# Designing a nanobody against bacterial Hsp90

The surface covered by this nanobody spans several helices and loops of bacterial Hsp90. It includes acidic side chains, aromatic rings and a cluster of cysteines. All structures and binding outcomes here come from computation, with no laboratory measurements.

Target sequence: MDTKLLVEKTRELMASQTCCAEAKEAAQRFLDAVGTAAEKEETEKYLAELEEDIVTVDGLISFARSDAGKAHFGEETAAGIAAHGEEIKAAGAKYCDCPACAIVAEILGK

Starting nanobody: QVQLVESGGGLVQAGGSLRLSCAASGSTSGIIGRGWYRQAPGKQRELVAAILGIHPATYADSVKGRFTLSRDNAKNTVYLQMNSLKPEDTAVYYCNVFDGRDYWGQGTQVTVSS

Folding the sequences together gives this model.
């Protein structure tokens, strides 16, 4: 992905309601570094943060079924999330389909 | 194996603040969930605040606006900033991480006196 497209996708990620503050901070450091001597290093750090943060469909399903996940979402919502995860997995998805995860998967070439 | 080290609990008067820390060590590369749960005497353990991957932090209704969860993935550490504390916040606070299994810290006592 070229830098211009990466910047555009990064701004979309930061605008996403499903993107956490820490990922937005890493994205902002990347944006601030574009065109400077720090660009390569900050790009590598940013992409590493995204790789750590992306949620696989298997991870989503297993979390939604765990004790922590049930406490996190509530039991009824957690069951719905797990069912949705199984549905998209059966359709071939490897990653969570929320807006932030979809953009991250695109940035990482997944 | 993941090891969790919690710190920052203690005794504070109502209206005060505390900051909890939880550092994870060991095989941490697969961690996707991080958060804090609490258990008051005679009650079940409940969510306080947690993050799943890139998603924004989720907060229990009782702490929204007062508590802030943050993380530093490079240090494998999650923080809970607790402001405007109330006696009802008195509990043992447990760090949780999730990598396909739940890992729980030993707990840190938070006591809020009226």
């Amino acid at each position: 992905m070229d830098t211009k497209l990466l910047v555009e996708k990064t701004r979309e990620l930061m605008a996403s309601q499903t993107c956490c503050a820490e990922a937005k901070e890493a994205a902002q450091r990347f944006l601030d570094a574009v065109g400077t001597a720090a660009e390569k290093e900050e790009t590598e750090k940013y992409l590493a943060e995204l790789e750590e943060d992306i949620v696989t469909v298997d991870g989503l399903i297993s979390f939604a079924r765990s004790d922590a996940g049930k406490a996190h979402f509530g039991e009824e919502t957690a069951a719905g999330i797990a069912a949705h995860g199984e549905e998209i997995k059966a359709a071939g998805a490897k990653y969570c389909d929320c807006p932030a995860c979809a953009i991250v998967a695109e940035i990482l070439g997944k | 194996q993941v090891q969790l080290v919690e710190s920052g609990g203690g005794l504070v008067q109502a209206g005060g603040s505390l900051r909890l820390s939880c550092a994870a060590s060991g095989s941490t590369s697969g961690i996707i969930g991080r958060g804090w749960y609490r258990q008051a005497p005679g009650k079940q353990r409940e969510l306080v605040a947690a993050i799943l991957g890139i998603h924004p932090a989720t907060y229990a209704d009782s702490v929204k606006g007062r508590f802030t969860l943050s993380r530093d993935n490079a240090k494998n550490t999650v923080y809970l900033q607790m402001n405007s504390l109330k006696p009802e916040d008195t509990a043992v606070y447990y760090c949780n991480v999730f990598d396909g299994r739940d890992y729980w810290g030993q707990g840190t006592q938070v006591t809020v006196s009226s």

Residues are numbered sequentially along each chain, rather than by an antibody scheme. Mutations are always in the binder, and each trial builds on the best design so far.

## Trial 1

Would L52->N give a better binder? No, a worse one is predicted.

The binder's L52, in CDR2, rests against the target's F63. Asparagine keeps that contact, but framework residues Y37 and L47 lose contacts with the target's A68, A71 and H72. A polar amide may suit this greasy spot poorly, unsettling the fit nearby.

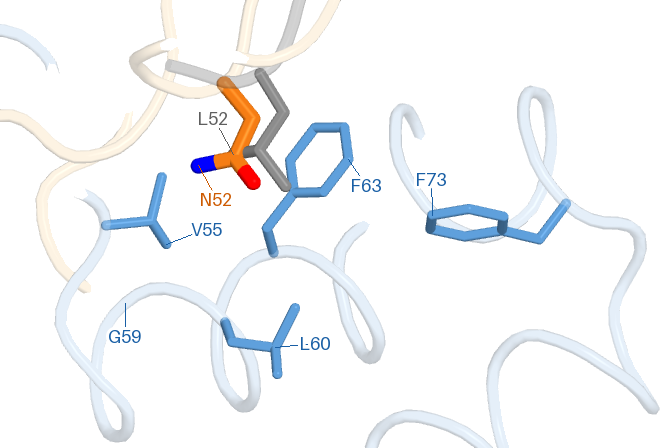
L52->N near the target's V55, F63 and F73, with the old side chain gray, the new one orange and target residues blue. The close-ups each come from a single predicted structure, whose polar contacts are dashed; the description keeps to bonds found in a majority of the models.

## Trial 2

Is the variant with G53->Y, P56->L and F98->H worth pursuing? No, it is predicted to bind far worse.

In CDR2, G53 sits just against the target's C20, D53 and V55, and P56 lies on its T18 and C19. F98, in CDR3, covers the target's S62, F63 and S66. The variant has no reliable pose. Tyrosine may be too large for glycine's place, though any of the mutations could be responsible.

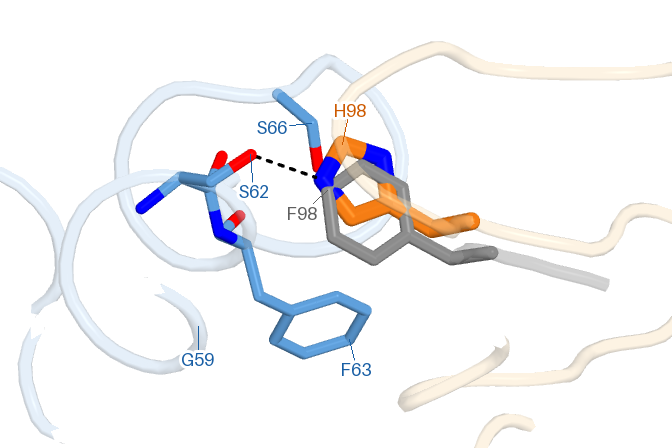
F98->H near the target's S62, F63 and S66.

## Trial 3

Does binding rise after G33->W, I54->L and H55->F? No, predicted binding falls steeply.

G33, in CDR1, makes no steady contact. The binder's I54 nestles among the target's C19, A23, D53 and A100, while H55 meets its V55 and C98. The model cannot place the variant with confidence, so the cause stays unclear.

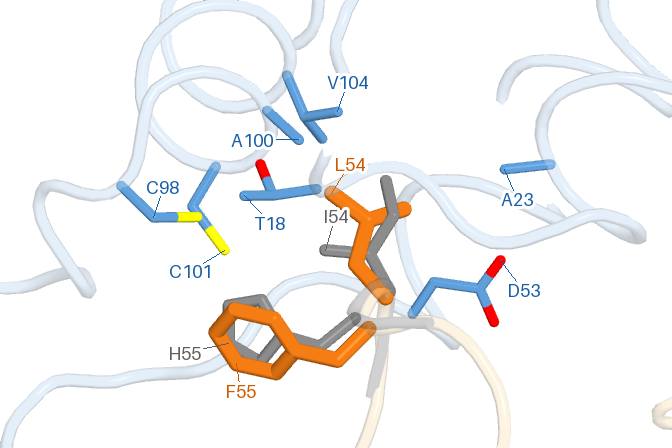
I54->L and H55->F near the target's D53, C98, A100 and C101.

## Trial 4

Does L52->S weaken or strengthen the association? It weakens it, by prediction.

Serine still reaches the target's F63, but the binder's Y37 and L47 again lose packing against the target's A68, A71 and H72. Both polar replacements fare poorly, suggesting that leucine's hydrophobic bulk helps seat the binder.

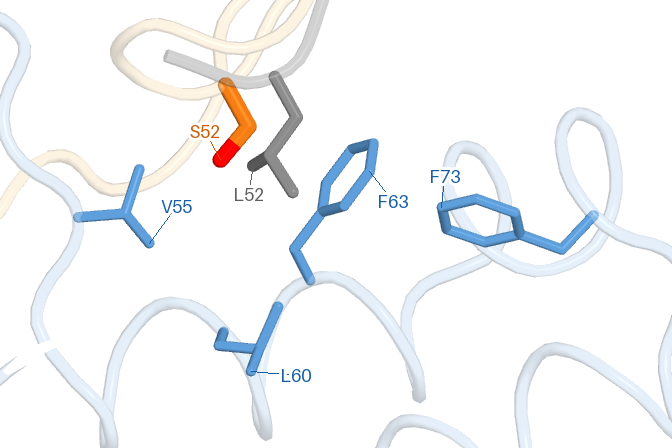
L52->S near the target's V55, F63 and F73.

## Trial 5

Do I54->L, H55->S and T58->I compromise binding? Yes, the prediction is worse.

Leucine trades the target's C19 and A23 for C101 and V104. The small serine loses histidine's packing on the target's V55 and C98. Isoleucine, also in CDR2, still touches the target's H72 but cannot make threonine's hydrogen bond to it. Either loss could contribute.

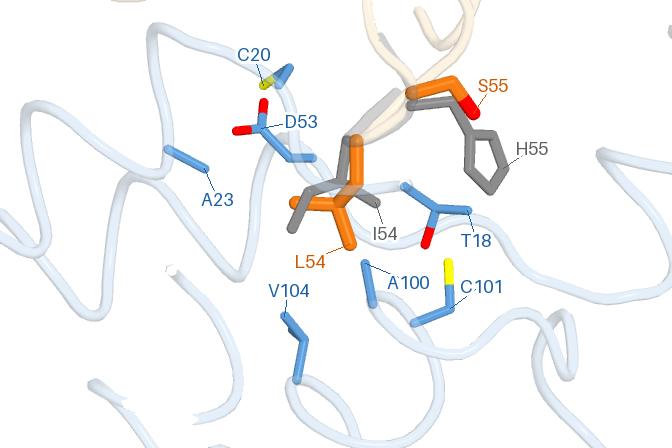
I54->L and H55->S near the target's T18, C20, C101 and V104.

## Trial 6

Do I54->L, P56->A and T58->R make the binder less effective? No, it is predicted to be more effective, and all three carry forward.

Leucine again reaches the target's C101 and V104, keeping the backbone hydrogen bonds to its C20 and D53. Alanine, which has the backbone NH that proline lacks, gains a backbone hydrogen bond with the target's T18. Arginine bonds to the backbone of the target's H72 and extends to F73. No single mutation can be credited.

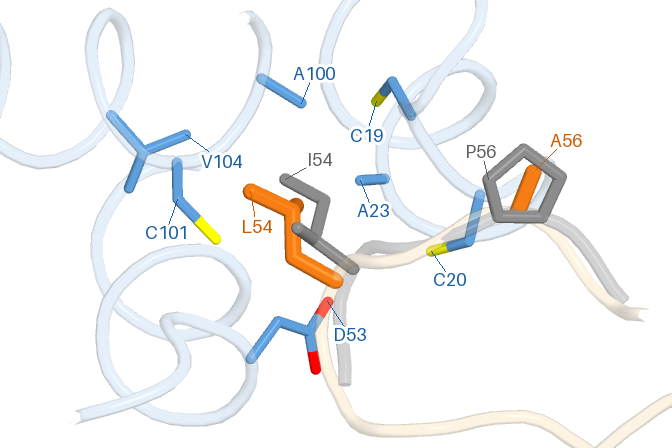
I54->L and P56->A near the target's C19, C20, C101 and V104.

## Trial 7

Would G30->N, G33->W and H55->F give a better binder? No, a far worse one is expected.

Neither CDR1 glycine has a steady contact beforehand, and H55 rests on the target's V55. All three side chains grow, but no dependable pose emerges to show which, if any, is badly accommodated.

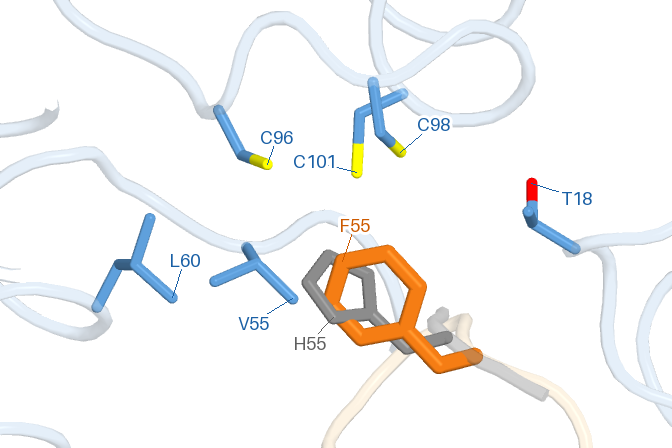
H55->F near the target's V55, C96, C98 and C101.

## Trial 8

Is the variant with L52->Y, L54->M and G100->Q worth pursuing? No, its modelled binding is far worse.

The binder's L52 fits against the target's V55 and F63, L54 occupies the pocket by its A100 and V104, and G100, in CDR3, grazes its S62. Longer side chains might crowd these sites, but the pose is too uncertain to tell.

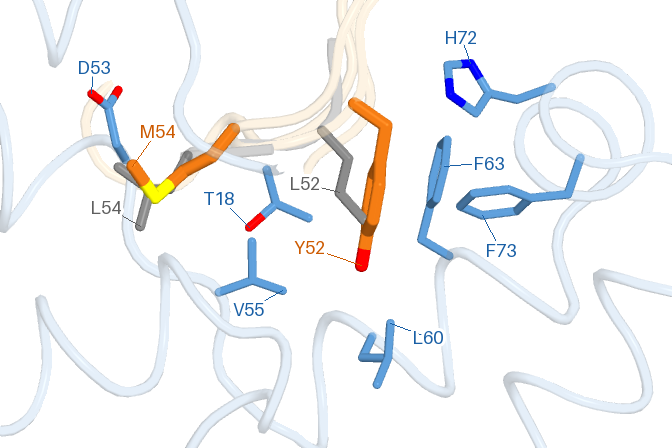
L54->M and L52->Y near the target's D53, V55, F63 and F73.

## Trial 9

Does binding rise after L54->I, R58->T and D102->E? No, it is predicted to fall.

Isoleucine regains the target's C19 and A23 but loses C101. Threonine hydrogen-bonds to the target's H72 without arginine's packing on H72 and F73. In CDR3, glutamate keeps a negative charge beside the target's D67. Reduced aromatic packing may contribute to the decline.

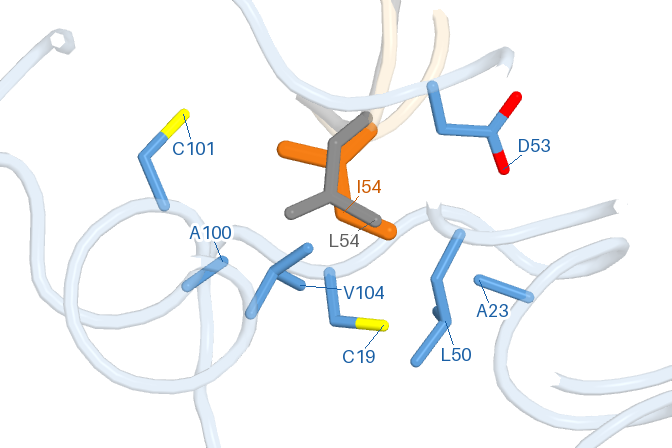
L54->I near the target's C19, A23, A100 and V104.

## Trial 10

Do L54->V, R58->V and D102->E weaken or strengthen the association? Neither: the prediction is about the same, so they are not kept.

V54 in the binder retains the backbone bonds and the target's C101, though not V104. V58 packs against the target's H72. This variant shares D102->E with trial 9, so the difference points to positions 54 and 58, without separating them.

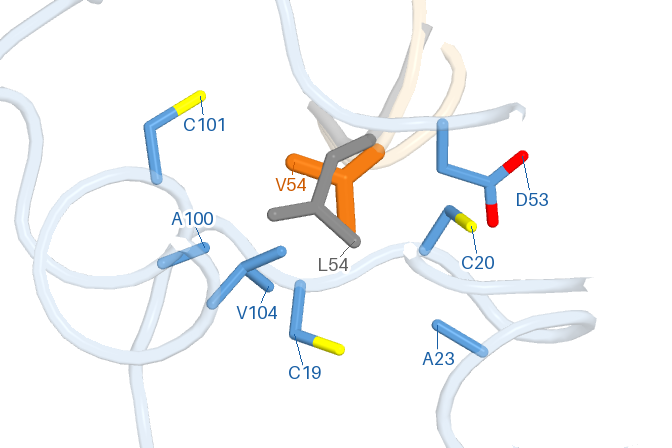
L54->V near the target's D53, A100, C101 and V104.

## Trial 11

Do G33->W, H55->F and D102->G compromise binding? No, they are a predicted improvement and carry forward.

Where glycine made no steady contact, tryptophan lies against the target's F63, A68 and H72 and hydrogen-bonds to H72. Phenylalanine extends from the target's V55 to C98 and C101, a sulfur-rich patch suited to a nonpolar ring. G102 gives up hydrogen bonds to the target's backbone but removes the like charge near its D67.

Both aromatic mutations also appear in trials 3 and 7, where predictions are far worse. Their value therefore seems to depend on the accompanying changes, perhaps including the loss of D102.

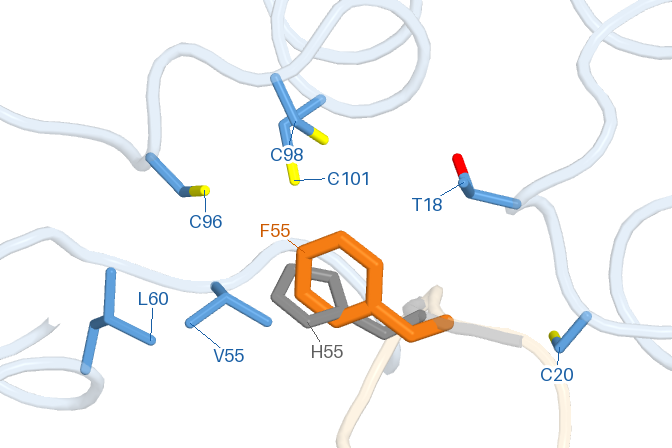
H55->F near the target's V55, C96, C98 and C101.

## Trial 12

Does R34->Y make the binder less effective? No, it is predicted to be more effective, and the mutation is kept.

R34, in CDR1, forms a salt bridge with the target's E52 in the starting design but by now only brushes it. Tyrosine has no steady target contact, so the contacts do not explain the gain.

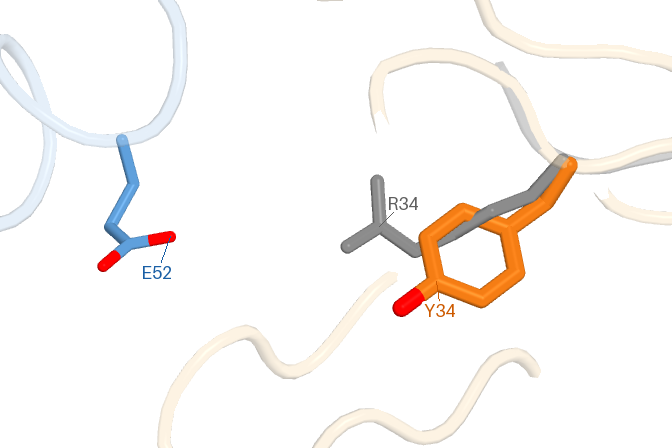
R34->Y near the target's E52.

## Trial 13

Would G53->Q, L54->Q and R58->L give a better binder? No, the computed outcome is far worse.

G53 lies close to the target's C20, D53 and V55, L54 fills the neighboring pocket, and R58 leans on the target's H72. No trustworthy pose remains. Added bulk at 53 and a polar amide in a largely hydrophobic pocket are both plausible causes.

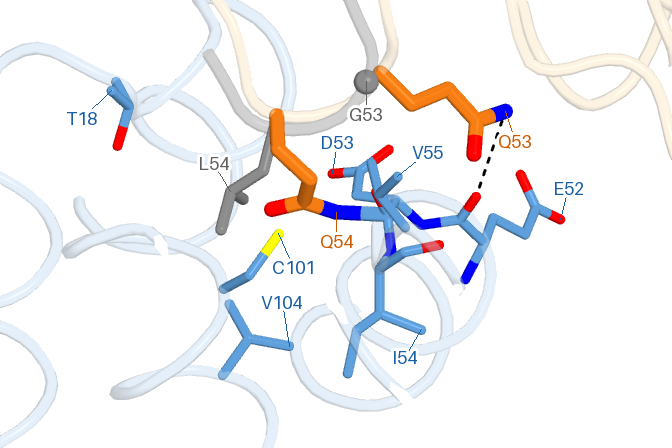
L54->Q and G53->Q near the target's D53, V55, C101 and V104.

## Trial 14

Is the W33->L variant worth pursuing? No, it is predicted to bind far worse.

This mutation alone leaves the pose uncertain. Leucine is hydrophobic, but it lacks the broad ring that covers the target's F63, A68 and H72, and cannot hydrogen-bond to H72. Although earlier designs manage with glycine, this one appears to depend on tryptophan.

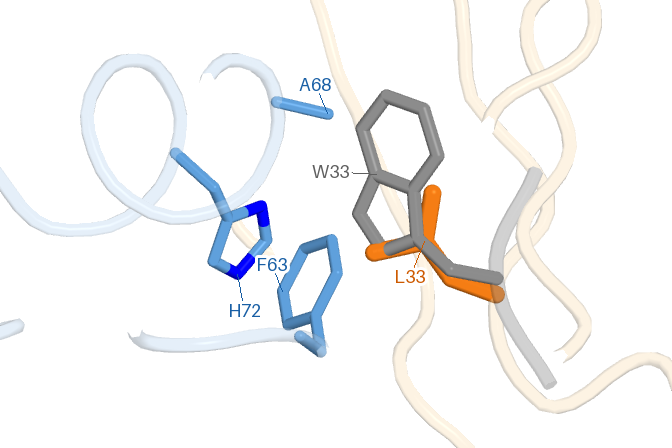
W33->L near the target's F63, A68 and H72.

## Trial 15

Does binding rise after I32->F, G53->R and G100->I? No, it drops sharply in the prediction.

I32, in CDR1, rests on the target's G59, while both binder glycines lie just at the target's surface. The enlarged variant cannot be placed reliably. Crowding may outweigh any attraction between arginine and the nearby acidic residues.

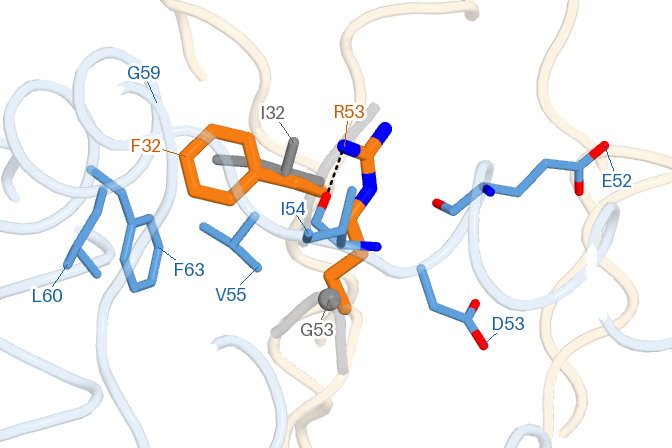
G53->R and I32->F near the target's E52, D53, G59 and F63.

## Trial 16

Do L54->P, F55->P and R58->Q weaken or strengthen the association? They are predicted to weaken it greatly.

L54 bonds through its backbone to the target's C20 and D53, F55 covers its V55, C96, C98 and C101, and R58 touches its H72. No convincing pose is found. Consecutive prolines remove backbone donors and probably distort the loop.

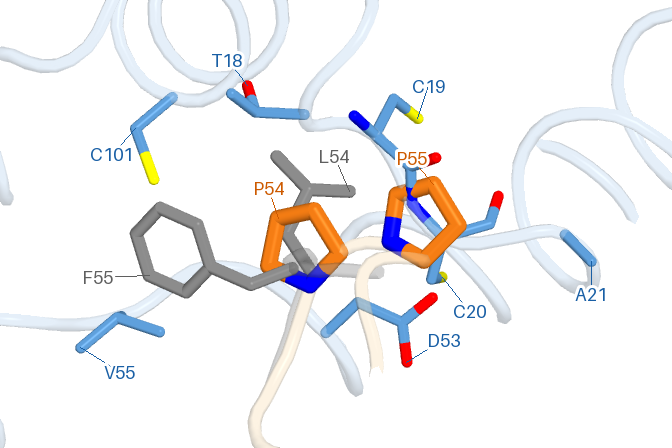
L54->P and F55->P, laid onto the earlier design's pose, near the target's C19, C20, D53 and V55.

## Trial 17

Do W33->Y, L52->H and F55->H compromise binding? Yes, severely, according to the model.

The original side chains cover the target's F63, H72, F73 and cysteine patch. The replacements are aromatic but more polar, and the pose becomes unreliable. Histidine at 55 is tolerated in earlier designs, so the other mutations or the combination may be responsible.

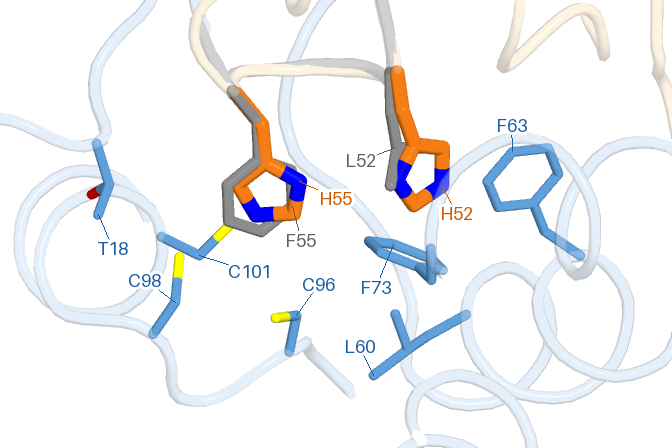
F55->H and L52->H near the target's F63, F73, C98 and C101.

## Trial 18

Do L52->V, G53->A and F55->S make the binder less effective? Yes, far less effective by prediction.

Valine offers less reach toward the target's F63 and F73, serine removes the ring over its cysteines, and alanine adds a methyl where room looks scarce. Without a credible pose, these effects cannot be separated.

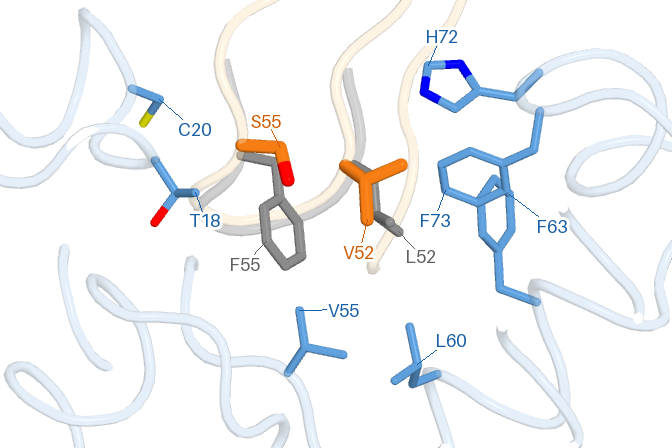
F55->S and L52->V near the target's V55, F63 and F73.

## Trial 19

Would I32->S give a better binder? No, a far worse one is predicted.

Isoleucine packs against the target's G59, whose lack of a side chain allows close approach to the helix. With serine, the model no longer settles on a pose. That modest hydrophobic contact may matter greatly, or isoleucine may support the shape of CDR1.

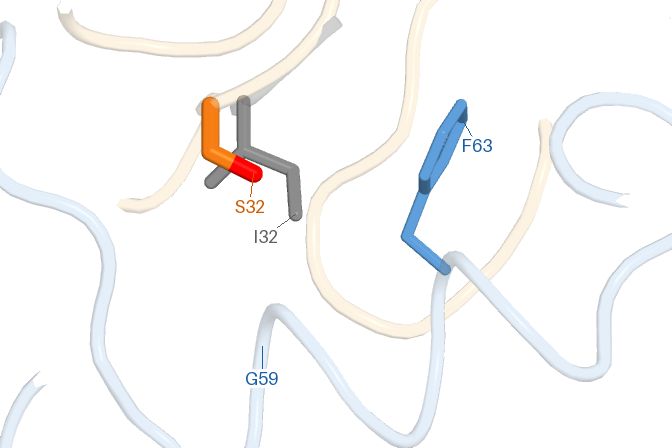
I32->S near the target's G59 and F63.

## What this target wants from a binder

The best design comes from trial 12 and is predicted to bind far better than the start, with a confidently modelled interface. It carries G33->W, R34->Y, I54->L, H55->F, P56->A, T58->R and D102->G.

Final nanobody: QVQLVESGGGLVQAGGSLRLSCAASGSTSGIIWYGWYRQAPGKQRELVAAILGLFAARYADSVKGRFTLSRDNAKNTVYLQMNSLKPEDTAVYYCNVFDGRGYWGQGTQVTVSS

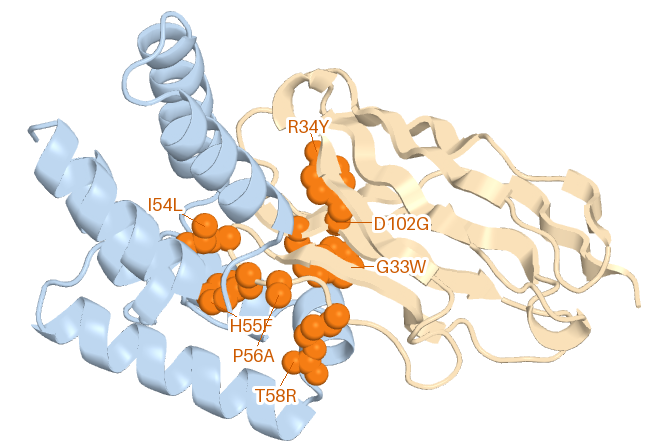
The final complex, with the target pale blue, the binder pale orange and the mutated side chains as orange spheres.

The predictions favor hydrophobic coverage around the target's G59, F63, H72 and F73. Single mutations support the binder's I32, W33 and L52 here, while its Y37, L47, R58 and F98 extend the contact. They also favor Y34, for reasons the contacts leave open.

Evidence from combined mutations favors an aliphatic side chain at binder position 54, phenylalanine at 55 over the target's cysteines, and alanine at 56. This loop forms backbone hydrogen bonds with the target's T18, C20 and D53. The binder's R71 and N73, never varied, provide polar partners for the target's E22, E49 and D53.

The predictions argue against small polar residues at binder positions 32 and 52, and against leucine at 33. More tentatively, since these changes only come in groups, they favor keeping glycine at 53 and 100, and avoiding prolines at 54 and 55 and an acidic side chain at 102.